Engineer: Which surface does this minibinder cover? Its target is the putative Se/S carrier protein-like domain-containing protein from the Terrabacteria group.

Target: MPLRKKPACVIAFSSTSAAMAAEACFQERGLPGRIIPLPREISEGCGLSWKADPKDEEALTKALDDAGIAYDRTYLVTI

Starting binder: GEYSKEEVVEAMYELLKKAKENGGDYKKFVEAAGIKDKEVIRAVKVFFREFKELSDEEIQKRLAEIFFRFLIENLGFNPDELKEIIEKLLQ

This is the structural model for those sequences.
């Protein structure tokens, strides 16, 4: 549990396979973030999600779009 | 450490596979690991559930690696201690 919660970009996926494909894509491209369990605050999506700094959202979603990797949507969550 | 990353991840995969095959769940791991934080327990449950719902072996092995990294990097587990916990459960 972090000492201080702060806003984060959380990308939700429709399947675990999509979340893991996204991780591989981000790692290959040197993009920031990591897999986390989907936060309680998010009611839709599979159990795995990608957490990153809000400033990185555009780069992450562009990479997913370019790679043809489907995601559900992005959220701004204080976690 | 005593064990390589690959050895610990392989053990994790075998633990998750055993849990899926025998109708087991995350609770024995939580107990053996001494995990008491409710949010951490929820996270462990999610990884066991996601593994159970997968059928592709390569994807399952990758999930085991992600779970391993989550435990080490987010929760501060020592890889050697984690390996010992897993091996005890595989007996």
């Amino acid at each position: 549990m972090p000492l201080r919660k702060k806003p984060a970009c959380v990308i939700a996926f429709s399947s675990t396979s999509a979340a893991m494909a996204a991780e591989a894509c981000f790692q290959e491209r040197g993009l920031p973030g990591r897999i986390i369990p989907l936060p309680r605050e998010i009611s839709e999506g599979c159990g795995l999600s990608w957490k990153a700094d809000p400033k990185d959202e555009e780069a992450l979603t562009k990479a997913l779009d370019d790679a043809g990797i489907a995601y559900d949507r992005t959220y701004l969550v204080t976690i | 450490g005593e064990y390589s990353k690959e050895e610990v991840v392989e053990a994790m995969y075998e633990l998750l596979k055993k849990a899926k095959e025998n109708g087991g769940d995350y609770k024995k791991f939580v107990e053996a690991a001494g995990i008491k934080d409710k949010e951490v327990i929820r996270a462990v449950k999610v990884f066991f559930r996601e593994f159970k719902e997968l059928s592709d072996e390569e994807i399952q092995k990758r999930l085991a690696e992600i779970f391993f990294r989550f435990l080490i990097e987010n929760l501060g587990f020592n890889p050697d201690e984690l390996k010992e916990i897993i091996e005890k459960l595989l007996q």

Analyst: A largely nonpolar patch around target Met20, Pro37 and Leu48, with charged residues at its edges. The binder covers it mainly with helices 3 and 4. All structures and outcomes here are model predictions, plausible but unverified by measurement.

Engineer: The starting binder is the current lead. Briefly, what do the swaps Glu39→Leu, Leu54→Thr, Arg62→Pro and Ile66→Thr do to its binding?

Analyst: They impair predicted binding. No reliable pose emerges. Leucine cannot keep the salt bridge to target Arg40, and proline may distort helix 4 beside target Met20.

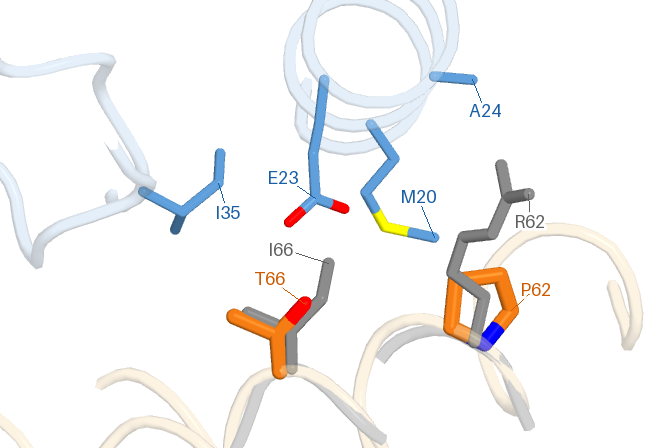
Ile66→Thr and Arg62→Pro overlaid on the earlier pose near target Met20 and Ile35, with old side chains gray, new ones orange and target residues blue. These views use one predicted model apiece and draw its polar contacts as dashes; the text follows the consensus of the predictions, so the two can differ.

Engineer: What's the effect of Phe47→Trp, Glu50→Lys and Asn74→Trp?

Analyst: Negative, as modelled, with the placement uncertain. Lysine probably cannot replace glutamate's hydrogen bonds to target Thr16 and the Gly47 backbone, and the tryptophans may crowd target Pro37 and Arg34.

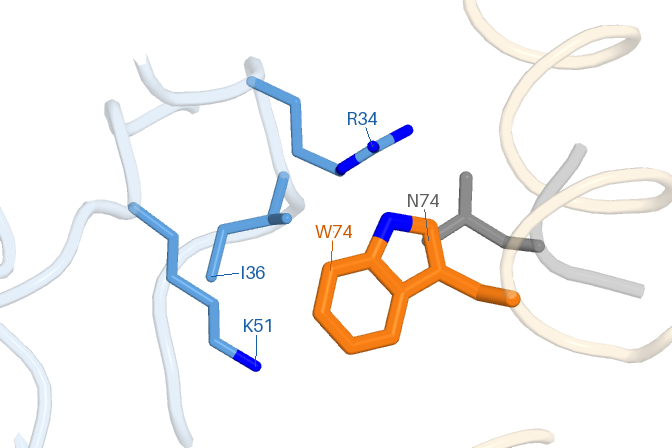
Asn74→Trp beside target Arg34, Ile36 and Lys51.

Engineer: Is Glu39→Met with Arg42→Glu, Glu50→Gln and Ile59→Trp an upgrade or a downgrade?

Analyst: A predicted downgrade, without a dependable pose. Methionine gives up the salt bridge to target Arg40, and tryptophan may be too bulky against target Met20, but neither swap is isolated.

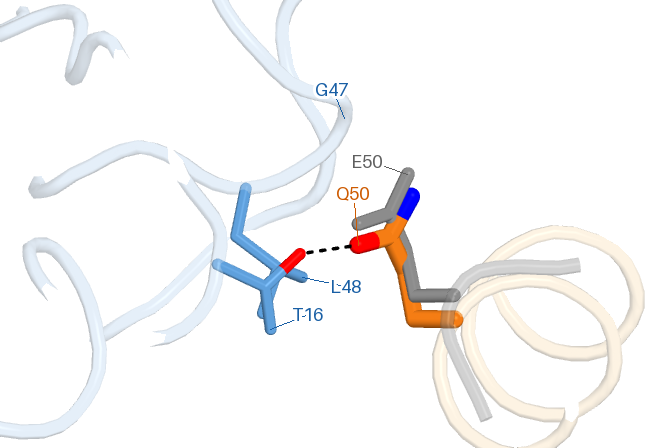
Glu50→Gln beside target Thr16, Gly47 and Leu48.

Engineer: Do Val46→Trp, Phe47→Val, Glu50→Gln and Leu63→Met help or hurt?

Analyst: They hurt in the model, which cannot place the binder confidently. Binder Val46 sits against target Pro37 and Gly47, where a large ring may not fit.

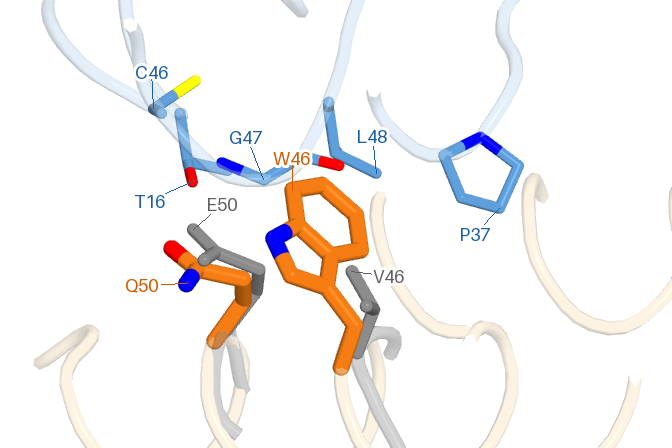
Val46→Trp and Glu50→Gln overlaid on the earlier pose near target Thr16, Pro37 and Gly47.

Engineer: What do Glu39→Phe, Phe47→Pro, Glu50→Leu and Phe70→His do to binding?

Analyst: They are expected to impair it. The pose is unresolved, but both phenylalanines covering target Pro37 are replaced, and proline may disrupt helix 3.

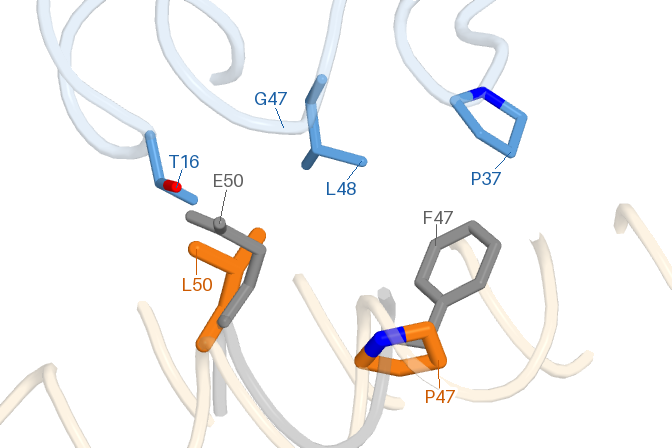
Glu50→Leu and Phe47→Pro overlaid on the earlier pose near target Thr16, Pro37 and Leu48.

Engineer: And the effect of Arg42→Ile alone?

Analyst: Negative, by prediction, with no trustworthy pose. The arginine lies against target Arg40 despite their like charges, and hydrogen-bonds to the backbone of target Leu38. Short, branched isoleucine may lack the reach for this edge.

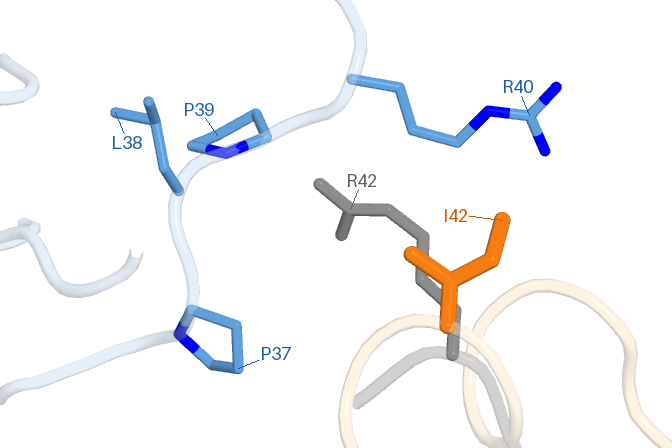
Arg42→Ile beside target Leu38, Pro39 and Arg40.

Engineer: Upgrade or downgrade for Ala43→Gln, Phe47→Val, Glu50→Val and Phe70→Met?

Analyst: Neither; a predicted sideways move, so the swaps aren't kept. Binder Gln43 and Met70 maintain contact with target Pro37, while Val47 only grazes it. Binder Val50 trades hydrogen bonds for packing against target Thr16 and Leu48, and binder Asn74 loses target Arg34. The new packing may offset the losses.

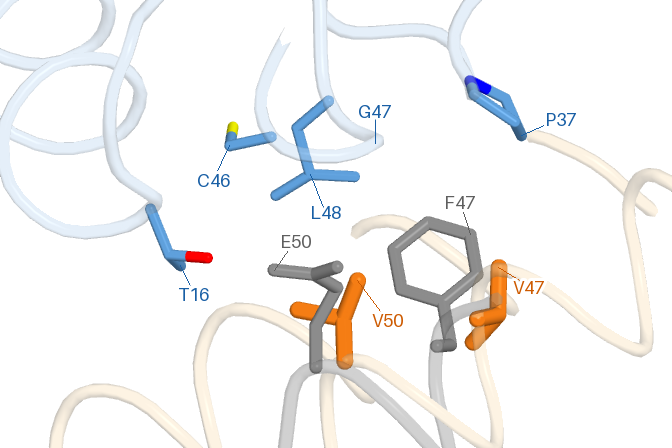
Glu50→Val and Phe47→Val beside target Thr16, Pro37 and Leu48.

Engineer: Does Val46→Asn help or hurt?

Analyst: It hurts predicted binding and leaves the pose in doubt. In these surroundings, a polar amide may not repay the loss of valine's nonpolar contact with target Pro37 and Gly47.

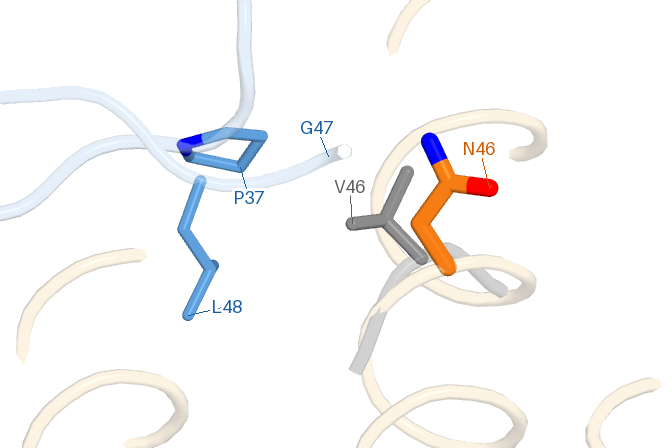
Val46→Asn beside target Pro37, Gly47 and Leu48.

Engineer: Briefly, Glu50→Asp and binding?

Analyst: Impairs it, according to the model, and no clear pose results. Aspartate is one carbon shorter, so it may bring charge into the interface without reaching glutamate's hydrogen-bond partners, target Thr16 and Gly47.

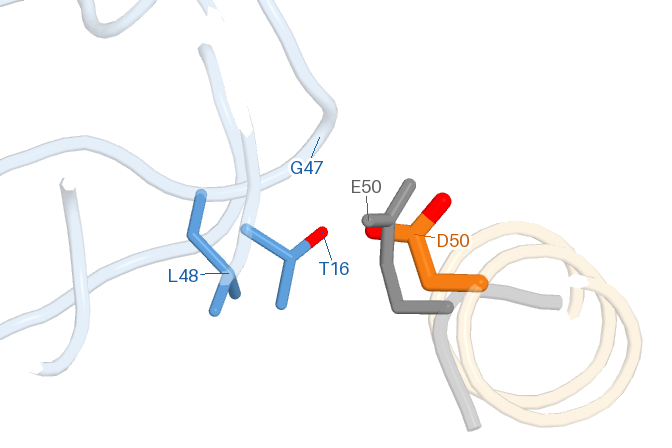
Glu50→Asp beside target Thr16, Gly47 and Leu48.

Engineer: What's the effect of Glu39→Asp, Arg62→Trp, Leu63→His and Ile66→Tyr?

Analyst: Negative, as computed. The replaced helix 4 residues all touch target Met20, and rings may overcrowd it, though without a reliable pose that is conjecture.

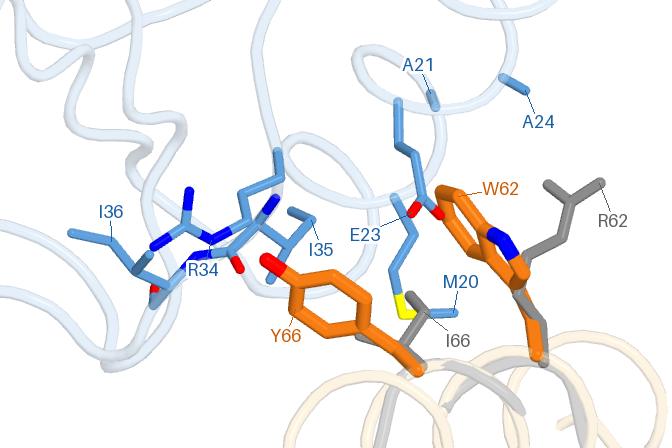
Ile66→Tyr and Arg62→Trp overlaid on the earlier pose near target Met20, Glu23 and Ile35.

Engineer: Is the trial with Leu54→Met, Arg62→His, Phe70→Leu and Asn74→Arg an upgrade or a downgrade?

Analyst: A modelled downgrade, with uncertain placement. The new arginine may repel target Arg34, and leucine offers target Pro37 less surface than phenylalanine. The starting binder remains the current lead.

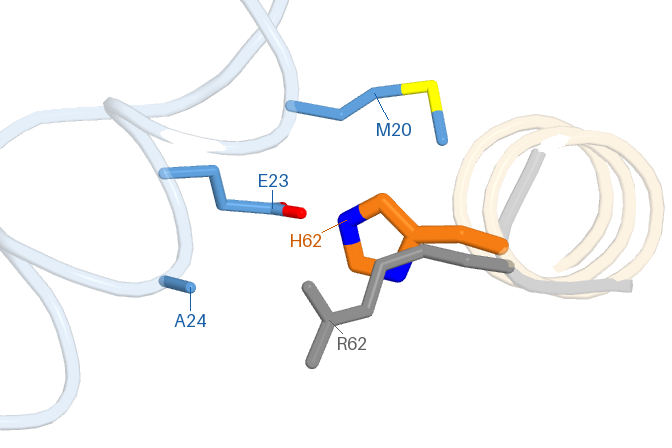
Arg62→His overlaid on the earlier pose near target Met20, Glu23 and Ala24.

Engineer: Do Arg42→Tyr, Ala43→Gln and Leu75→Ile help or hurt?

Analyst: They help predicted binding, and this becomes the current lead. Binder Tyr42 gives up the hydrogen bond to target Leu38 but still rests against target Arg40, plausibly relieving charge repulsion. Binder Gln43 meets target Pro37, as alanine does, with more surface to offer. Binder position 75 has no steady target contact either way, and binder Ile66 loses target Glu23. No single swap can take the credit.

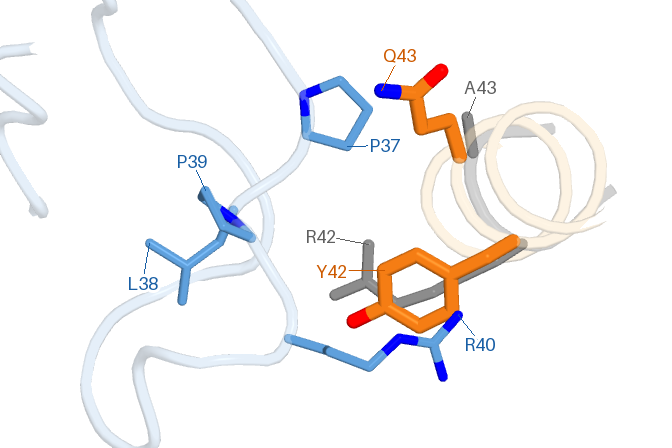
Arg42→Tyr and Ala43→Gln beside target Pro37, Leu38, Pro39 and Arg40.

Engineer: On that lead, what do Val46→Asn, Phe47→Val, Ile59→Met and Asn74→Glu do to binding?

Analyst: They improve it in the model, and all carry forward. Where binder Asn74 simply touches target Arg34, glutamate forms salt bridges with target Arg34 and Lys51 and reaches Ile36. Binder Met59 extends the contact with target Met20 to Thr16 and Ser17. Binder Val47 keeps target Pro37 but loses Leu48, and binder Asn46 trades packing for a hydrogen bond to target Leu38's backbone.

Elsewhere, binder Tyr42 gains target Pro39, while binder Glu39 settles against target Arg40, near the like-charged Glu41. Since Val46→Asn alone hurts the starting binder, either its new neighbors suit it or the other swaps outweigh its cost.

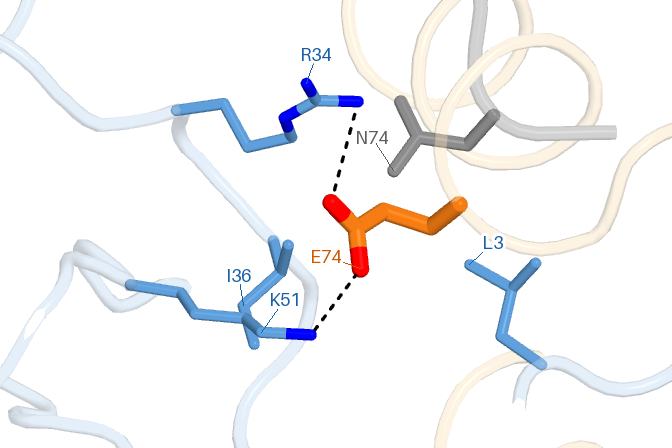
Asn74→Glu beside target Arg34, Ile36 and Lys51.

Engineer: The effect of Phe70→Glu?

Analyst: Negative, and strongly so in the prediction, with no credible pose. The ring covers target Ile36 and Pro37. Glutamate probably sacrifices that packing and forces a charge against a nonpolar surface.

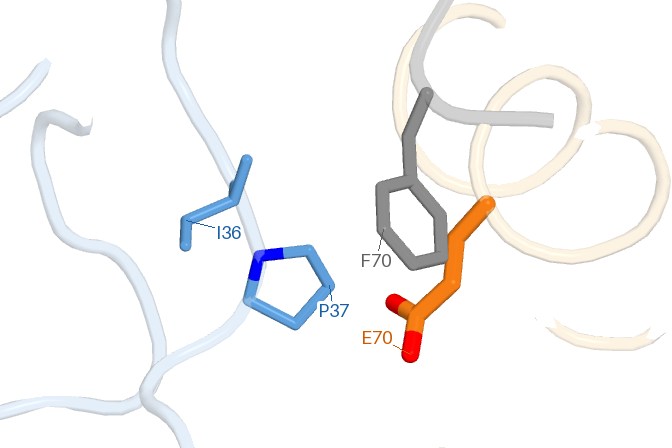
Phe70→Glu beside target Ile36 and Pro37.

Engineer: Is Glu39→Asp alone an upgrade or a downgrade?

Analyst: A predicted upgrade, which joins the current lead. The salt bridge moves from target Arg40 to target Lys5, while the side chain stays against Arg40 and near target Glu41. The shorter acid may fit this charged edge better, though the contacts don't establish why.

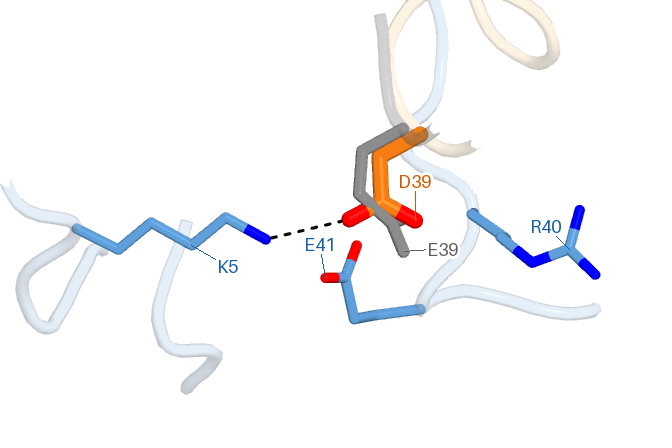
Glu39→Asp beside target Lys5, Arg40 and Glu41.

Engineer: Does Ile66→Val help or hurt?

Analyst: It hurts computed binding. Valine keeps target Ile35 but no longer reaches target Leu48, and binder Glu50 loses its packing against target Gly47. Isoleucine's extra carbon apparently fills useful space.

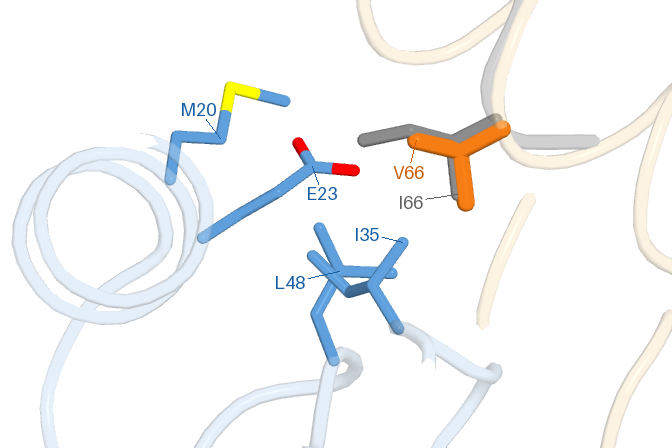
Ile66→Val beside target Ile35 and Leu48.

Engineer: Briefly, what do Glu50→Ser, Arg62→Glu and Phe70→Pro do to binding?

Analyst: They impair it greatly, by prediction, leaving no convincing pose. Proline removes the ring over target Ile36 and Pro37 and may kink helix 4. Serine may fall short of target Thr16, and glutamate may suit target Met20 less well than arginine. Their shares can't be separated.

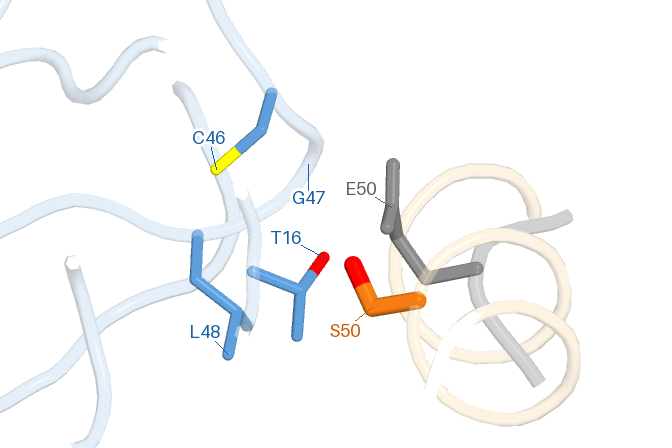
Glu50→Ser beside target Thr16, Gly47 and Leu48.

Engineer: Which design comes out best overall?

Analyst: The current lead, carrying Glu39→Asp, Arg42→Tyr, Ala43→Gln, Val46→Asn, Phe47→Val, Ile59→Met, Asn74→Glu and Leu75→Ile. It is predicted to be far better than the start, with a confidently modelled interface.

Its sequence: GEYSKEEVVEAMYELLKKAKENGGDYKKFVEAAGIKDKDVIYQVKNVFREFKELSDEEMQKRLAEIFFRFLIEEIGFNPDELKEIIEKLLQ

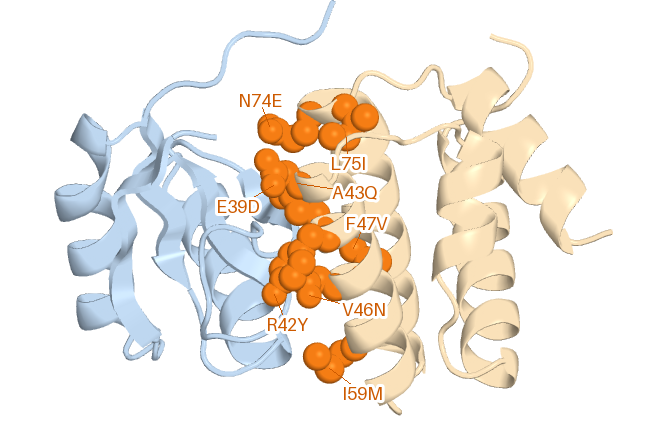
The whole final complex, with the target pale blue, the binder pale orange and side chains that differ from the start as orange spheres.

Engineer: So what does this target want from a binder?

Analyst: The predictions favor a well-filled nonpolar center. Single swaps support binder Phe70 over target Ile36 and Pro37, and binder Ile66 against target Ile35 and Leu48. Around that center, they favor acids of suitable length: binder Asp39 by target Lys5, and glutamate over aspartate at binder position 50, by target Thr16 and Gly47, although valine is tolerated there in one combination.

With support only from grouped swaps, they also favor binder Glu74 between target Arg34 and Lys51, an uncharged ring at binder position 42 against target Arg40, and flexible binder Met59 by target Met20. The amides of binder Gln43 and Asn46 hydrogen-bond to the target backbone at Pro37 and Leu38, but Asn46 fares well only alongside other changes.

The predictions argue against an acid at binder position 70, a smaller side chain at 66 and isoleucine at 42. Less certainly, they discourage prolines in the contact helices and extra bulky rings around target Met20.